Shaping a nanobody against an archaeal PIN domain protein

The surface we are looking at is built mostly from helices, with a few loops alongside. It mixes alanines, methionines, leucines and tyrosines with charged side chains, chiefly arginines and glutamates. It belongs to our target, a PIN domain-containing protein from Archaea, and the binder is a nanobody of 120 residues.

Here is the target: MVYADTDLFLALLKPSDWLKENSRKIYERYRGQITTSEATLMELLILSKKFSLDPVRIMAAVMAMTNIEDEAYLRAAYYMKEHGLNPFDALHAAKCGGTIISSDKAFDKLGIKRIKLEKPEED

And here is the starting nanobody: QLQLQESGPGLVKPSETLSLTCTVSGGSVNSKYYFWSWIRQPPGKGLEWIGHIYLPRIASYNPSLKNRVTISVDTSKNQFSLKLSSVTAADTAVYYCAREGVREYYYDSRGQGTLVTVSS

Predicted starting complex, target first:
């Protein structure tokens, strides 16, 4: 197993990148043996917004290039794309299981029950 | 060998729902490697992306078609479907189903297309 950081995935998934040709060769050599971490997934969600890339496509591609099956990051990408959430809130929405403790009203329109921090005495 | 075949009515009345099915053979709709896409080409115009679906639960749609479109998958029949509600004459087009690799920016396979006419 060989660990890849964010740069491999960016080189392969951006339309153009100076590392793209070498990255394809490395990917082909290590196909089926590539692993990464949640740090890379989170960084890719952030960078997809910065580079105006489709976050759903990015996460789907990472799942295809690795053995990652955790759908939370794919769901976060969906929230970013369809509901305009920033990457961190999108991951919170993806992982909360339908109930969240938060002061952020962004969750109210997502069908998520929000336990509101801004109302300190509300039952 | 992968084959994609569109099926459904070729004539739809205005305000009704356009419904098409794509039957996939030689591959699985439940693949982490591919998006399953619907595209269309209105007469005399370029191709327009309608939407796609990934792992039968993550659908993305063209914002211009937003609340009128639903794409779904039936894994037991190895099919994916398009529903486009409240159609008008502007929805008259040749409709294609297509396969798109998650790492690619192009369709690597598509059906022959089916003309759907929206007419009174």

Nothing here has been tested at the bench; the structures and all effects on binding are a model's predictions. Residues are numbered sequentially along each chain, not by an antibody scheme. Each variant is made from the best design so far, which we will call the working design.

We begin with Arg103Ile, in the nanobody's CDR3, and the result is a predicted gain. The starting design cannot be placed reliably on the target, whereas Ile103 now rests against the target's Tyr27, Ala61 and Met65. That largely nonpolar patch probably suits a compact hydrocarbon better than a long, charged arginine. This variant becomes the working design.

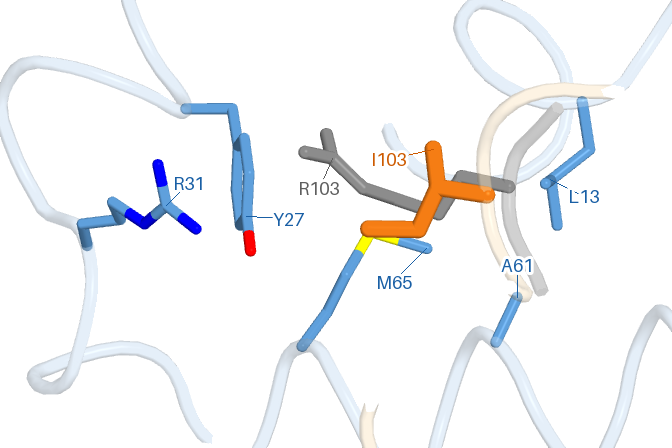
Arg103Ile, with the old side chain in gray, the new one in orange, and target residues including Tyr27, Ala61 and Met65 in blue. These views use one predicted model apiece and draw its polar contacts as dashes; only those that persist from model to model count as bonds in the text.

Next comes Tyr34Phe, in CDR1, which leaves predicted binding about level. Neither ring makes a lasting contact with the target, so removing the hydroxyl apparently has little to act on. We keep the tyrosine.

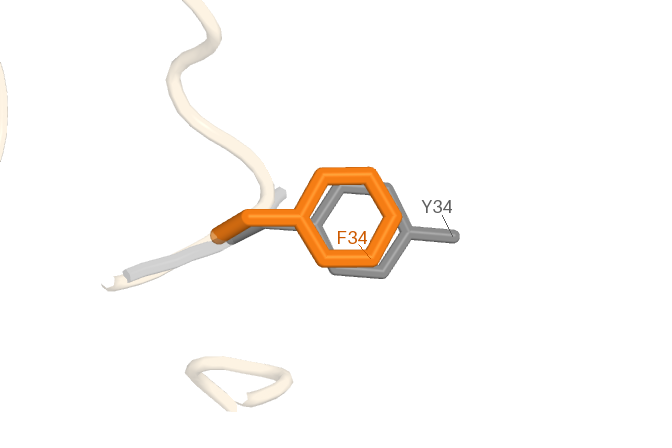
Tyr34Phe, with no target residue near enough to draw.

Leu55Phe/Val102Leu enlarges one side chain in CDR2 and one in CDR3, and it gives a predicted loss. Leu55 only grazes the target's Met63 and Glu71, while Val102 sits against its Ala60 and Ala61. With both changes, the model finds no convincing arrangement of the complex. Extra bulk may spoil a close fit, though we cannot say at which position.

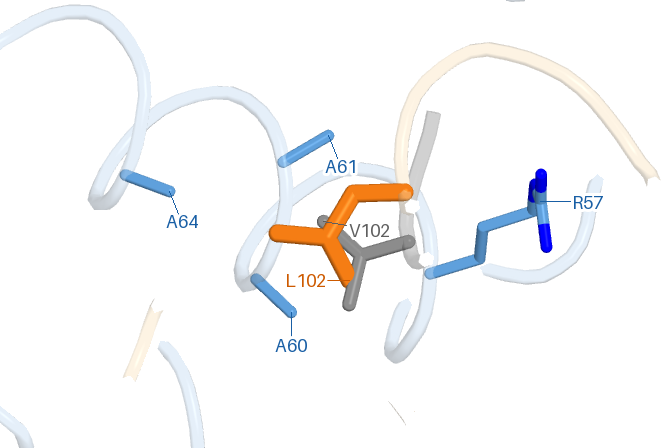
Val102Leu beside the target's Arg57, Ala60, Ala61 and Ala64.

With Tyr54Ser/Leu55Ser, both in CDR2, the model predicts a loss. Tyr54 lies against the target's Ala60 and Leu74 and hydrogen-bonds to the Ala60 backbone. Ser54 bonds to the target's Tyr78 instead, and Ser55 gives up the leucine's light contacts. Elsewhere, the binder's Ile58 picks up the target's Arg75 and Tyr78, and the binder's Ser60 bonds to target Glu82, but the salt bridge from binder Arg57 to target Glu71 disappears. The new contacts seem a poor exchange for the ring's packing and that charge pair.

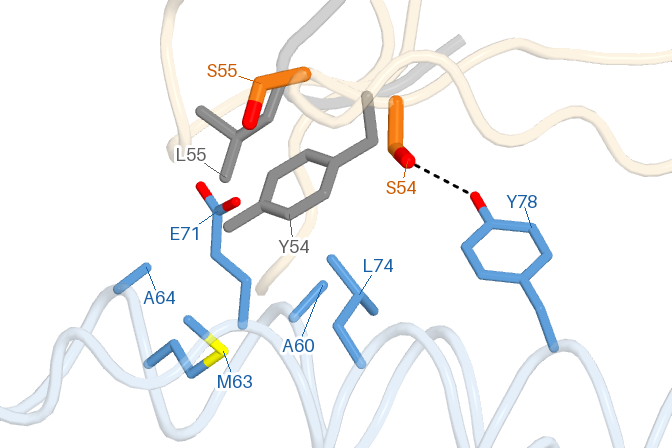
Tyr54Ser/Leu55Ser among the target's Ala60, Glu71, Leu74 and Tyr78.

Staying in CDR2, Leu55Tyr/Ile58Thr comes out as a predicted loss. In the working design, Ile58 leans on the target's Leu74 and Leu55 skims its Met63 and Glu71; the variant has no dependable placement. Threonine offers a leucine less nonpolar surface, and tyrosine may be awkward to accommodate, so either could be responsible.

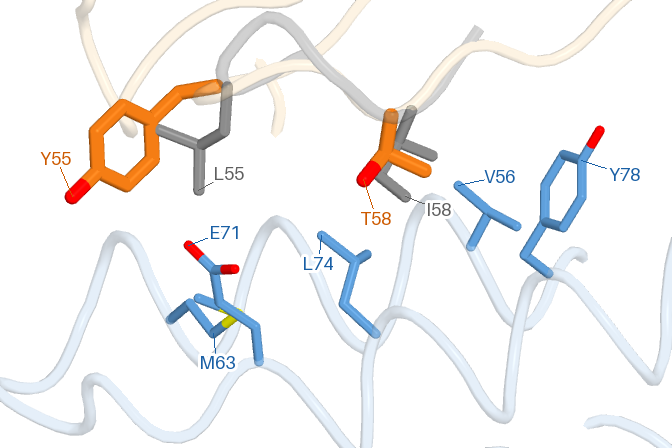
Leu55Tyr/Ile58Thr near the target's Met63, Glu71 and Leu74.

Phe35Asp/Tyr105Trp pairs a CDR1 change with a CDR3 change, and the predicted loss is large. Both original rings press against the target's Arg57, and Phe35 also covers its Ala60. Afterward, the model cannot settle on a complex. An aspartate near an arginine might sound attractive, but burying a charge against alanine is usually costly. That is a plausible cause, although the bulkier tryptophan may contribute.

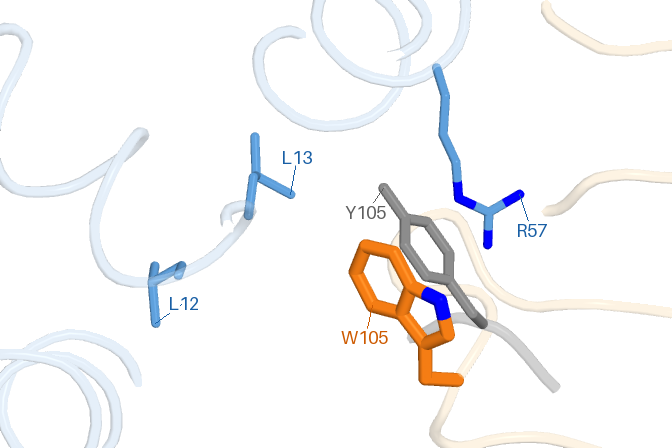
Tyr105Trp, with the variant laid onto the earlier design's pose, near the target's Leu12, Leu13 and Arg57.

Now take Pro56Ala/Tyr105Arg, in CDR2 and CDR3, which brings a predicted gain. Position 56 has no stable contact before or after. Arg105 lies against the target's Arg57 as the tyrosine did, and it even puts two positive charges close together. The contacts do not explain this result; replacing proline might relax the loop, but neither change is tested alone. Both enter the working design.

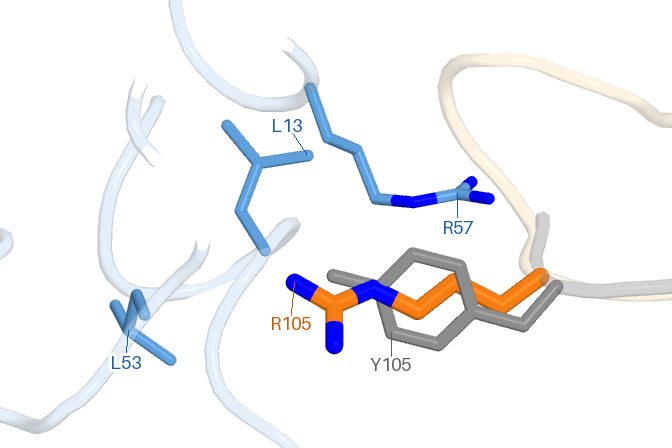
Tyr105Arg with the target's Leu13, Leu53 and Arg57.

On this new background, Tyr34Phe makes essentially no difference to the prediction. The CDR1 ring still has no steady partner on the target, with or without its hydroxyl, and the working design stands.

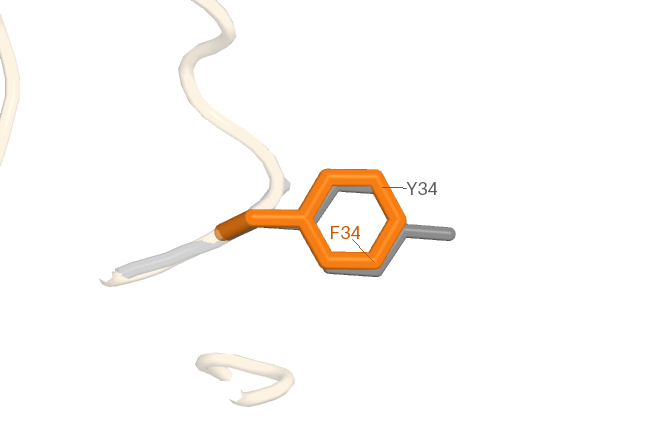
Tyr34Phe, shown without target residues because none lies close enough.

Tyr34Phe/Ser60Asp adds a CDR2 change, and predicted binding again holds about even. Position 34 remains out of contact. At binder position 60, a hydrogen bond to the target's Lys81 becomes a salt bridge, but the aspartate also approaches the target's Asp54 and Glu82. Attraction and repulsion may roughly cancel. Neither change is kept.

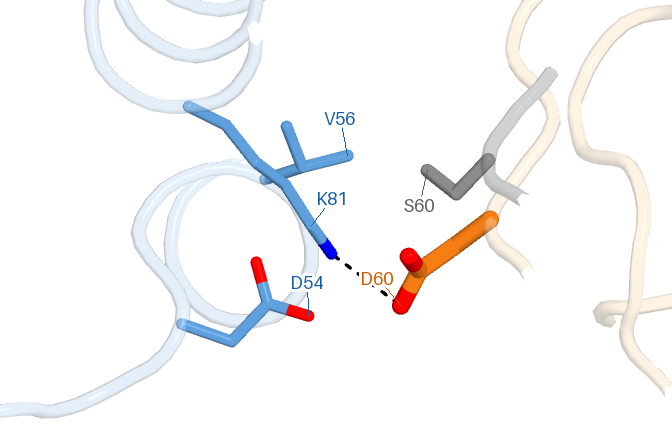
Ser60Asp near the target's Asp54, Val56 and Lys81.

For Tyr54Ile/Ile103Leu, in CDR2 and CDR3, we see a large predicted loss. Ile54 merely brushes the target's Val56 and Ala60, without the tyrosine's packing or backbone hydrogen bond. Leu103 keeps the target's Met65 but trades Tyr27 and Ala61 for Leu13. The binder's Phe35 and Leu55 find some new packing, yet its Lys32 loses contact with target Ala64 and hydrogen bonds to the Met63 and Thr66 backbone. Both replacements are hydrophobic, which suggests that shape and hydrogen bonding matter here too.

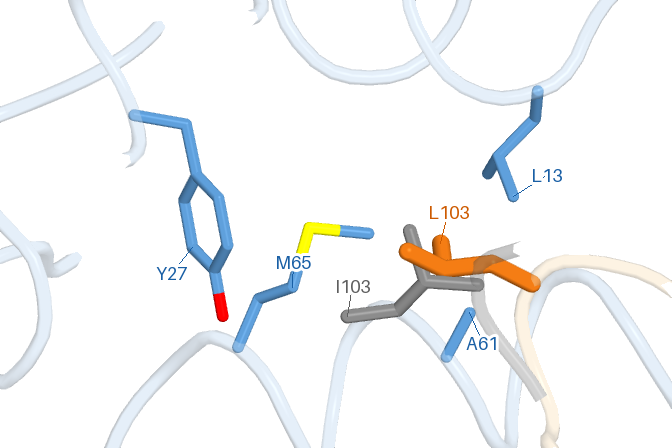
Ile103Leu among the target's Leu13, Tyr27, Ala61 and Met65.

The single CDR2 change Leu55His produces a predicted loss. Leucine's glancing contacts with the target's Met63, Glu71 and Leu74 give way to a hydrogen bond with Glu71, and the backbone of binder Val102 gains one to target Arg57. Those additions do not account for a loss. Perhaps they fail to repay the cost of taking polar groups out of water.

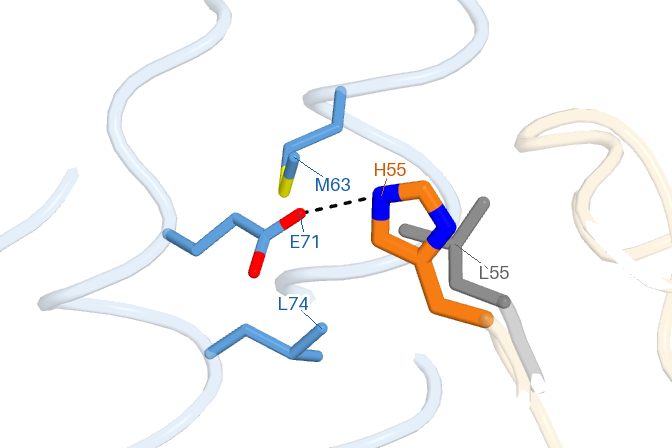
Leu55His beside the target's Met63, Glu71 and Leu74.

Tyr34Phe/Glu100Gly, in CDR1 and CDR3, yields a predicted gain. Glu100's salt bridge to the target's Arg57 goes, the glycine makes no lasting contact, and the nanobody shifts. Phe34, at a previously idle position, now meets the target's Arg31. The binder's Lys32 gains packing against target Asn67 and Glu69 and a hydrogen bond to the Ile68 backbone. In exchange, binder Lys32 and Tyr33 leave target Ala64, and binder Phe35 leaves target Arg57. Since Tyr34Phe alone is neutral on this same background, the glycine appears necessary, by itself or together with the phenylalanine. It may free the loop to seat differently. We carry both forward.

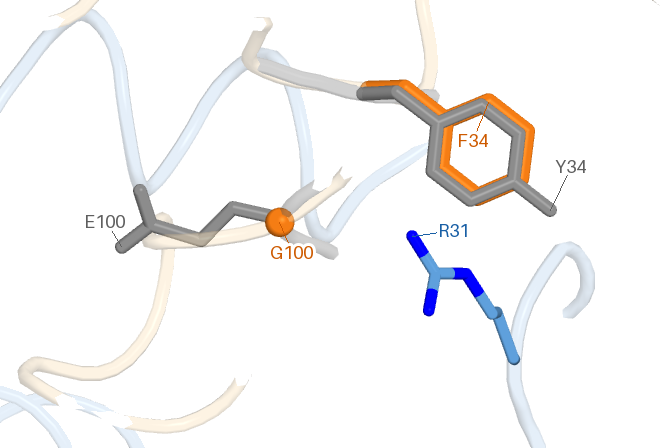
Tyr34Phe/Glu100Gly, with the old binder laid onto the new pose, and the target's Arg31.

Lys32Phe/Tyr106Lys, also in CDR1 and CDR3, leads to a large predicted loss. Lys32 hydrogen-bonds to the target backbone at Met63, Thr66 and Ile68, which a phenylalanine side chain cannot do. Tyr106 bonds to the target's Glu21 and lies along its Arg24, where a lysine might be repelled. The variant cannot be docked with confidence, and either change could explain that.

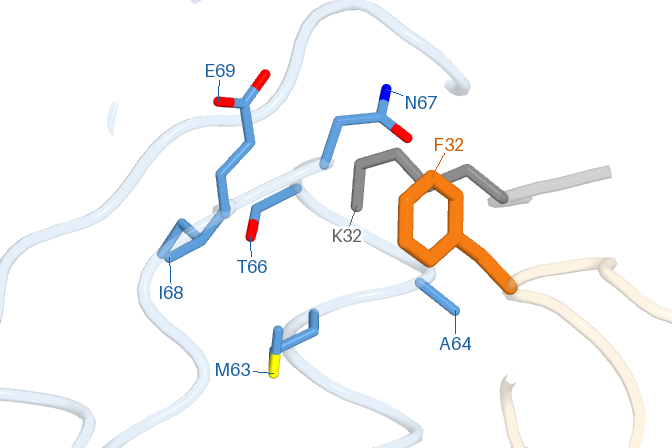
Lys32Phe with the target's Met63, Thr66, Asn67, Ile68 and Glu69.

In the same two loops, Phe35Ile/Val102Thr incurs a heavy loss in predicted binding. Phe35 spreads over the target's Ala60, Ala61 and Ala64, and Val102 touches its Ala61 and Met65. No trustworthy complex emerges after the changes. Removing a broad ring and introducing a hydroxyl probably leave this nonpolar surface less well matched.

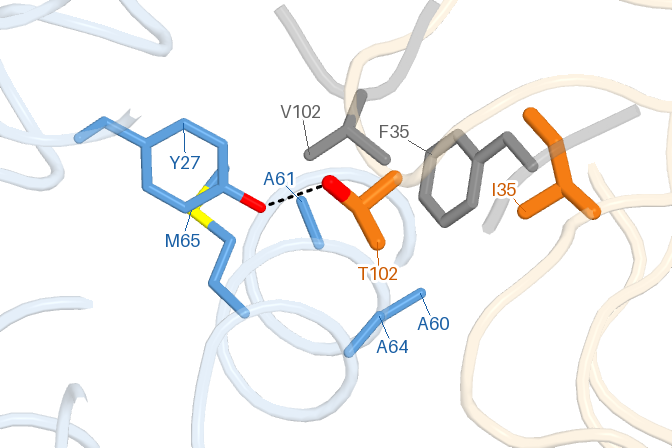
Phe35Ile/Val102Thr near the target's Ala60, Ala61, Ala64 and Met65.

Arg57Ser/Ile103Gln alters CDR2 and CDR3, and the model returns a large loss. The binder's Arg57 pairs with target Glu71, while Ile103, in the shifted pose, nestles against target Leu12 and Tyr27. The variant's position on the target is uncertain. Serine cannot form the salt bridge, and glutamine brings a polar amide to a hydrophobic spot, so both may contribute.

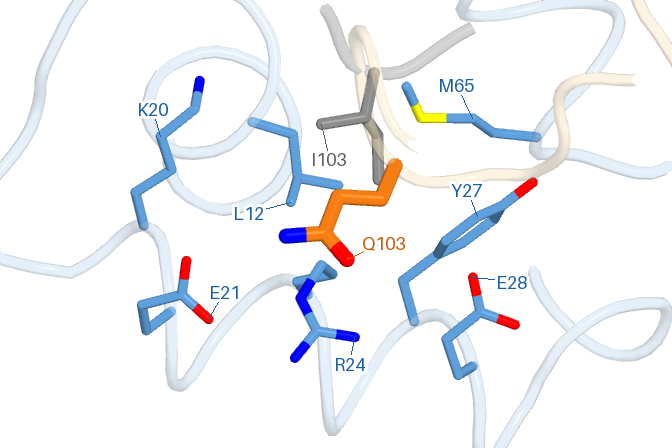
Ile103Gln, with the variant laid onto the earlier design's pose, near target residues including Leu12, Tyr27 and Met65.

The best design overall therefore carries Tyr34Phe/Pro56Ala/Glu100Gly/Arg103Ile/Tyr105Arg. It shows a large predicted gain over the start, and its interface is modelled with confidence.

Here is its sequence: QLQLQESGPGLVKPSETLSLTCTVSGGSVNSKYFFWSWIRQPPGKGLEWIGHIYLARIASYNPSLKNRVTISVDTSKNQFSLKLSSVTAADTAVYYCARGGVIERYYDSRGQGTLVTVSS

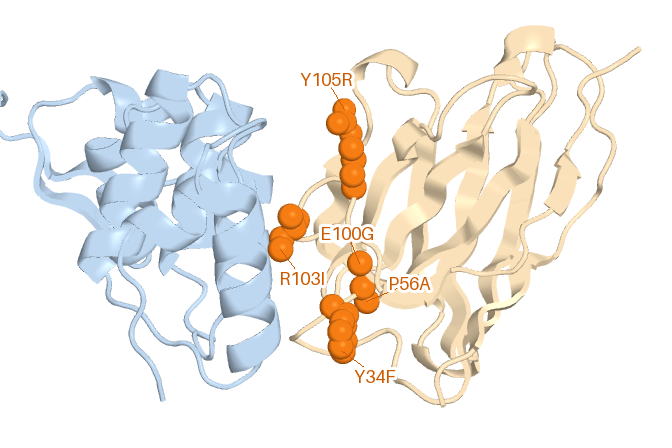
The whole final complex, with the target in pale blue, the binder in pale orange, and side chains that differ from the start as orange spheres.

So what does this target want from a binder? The predictions favor nonpolar cover for its helix around Ala60, Ala61, Ala64 and Met65, supplied by the nanobody's aromatic Phe35 and Tyr54 and its compact Val102. They favor isoleucine at binder position 103, against target Leu12 and Tyr27, the only change that earns a predicted gain on its own. Most other assignments rest on modelled contacts and paired changes, so they are less certain.

Around that core, the favored design uses Lys32 and Tyr54 to hydrogen-bond to the target's backbone, and Tyr106 to reach its Glu21 and Arg24. Binder Arg57 and Asp108 form salt bridges with target Glu71 and Arg31, respectively. The binder's Tyr33 and Phe34 also engage that Arg31, its Ile58 covers target Leu74, and its Trp49 and His52 rest against target Arg57. Glycine is preferred to glutamate at binder position 100, at least alongside Phe34.

The predictions argue against polar or charged side chains on the nonpolar core, against giving up the binder's rings at 35 and 54, and against replacing its Leu55, since every variant that does so loses ground. They also give no reason to prize a hydrogen bond or salt bridge for its own sake: what they appear to favor is the fit of the loops as a whole.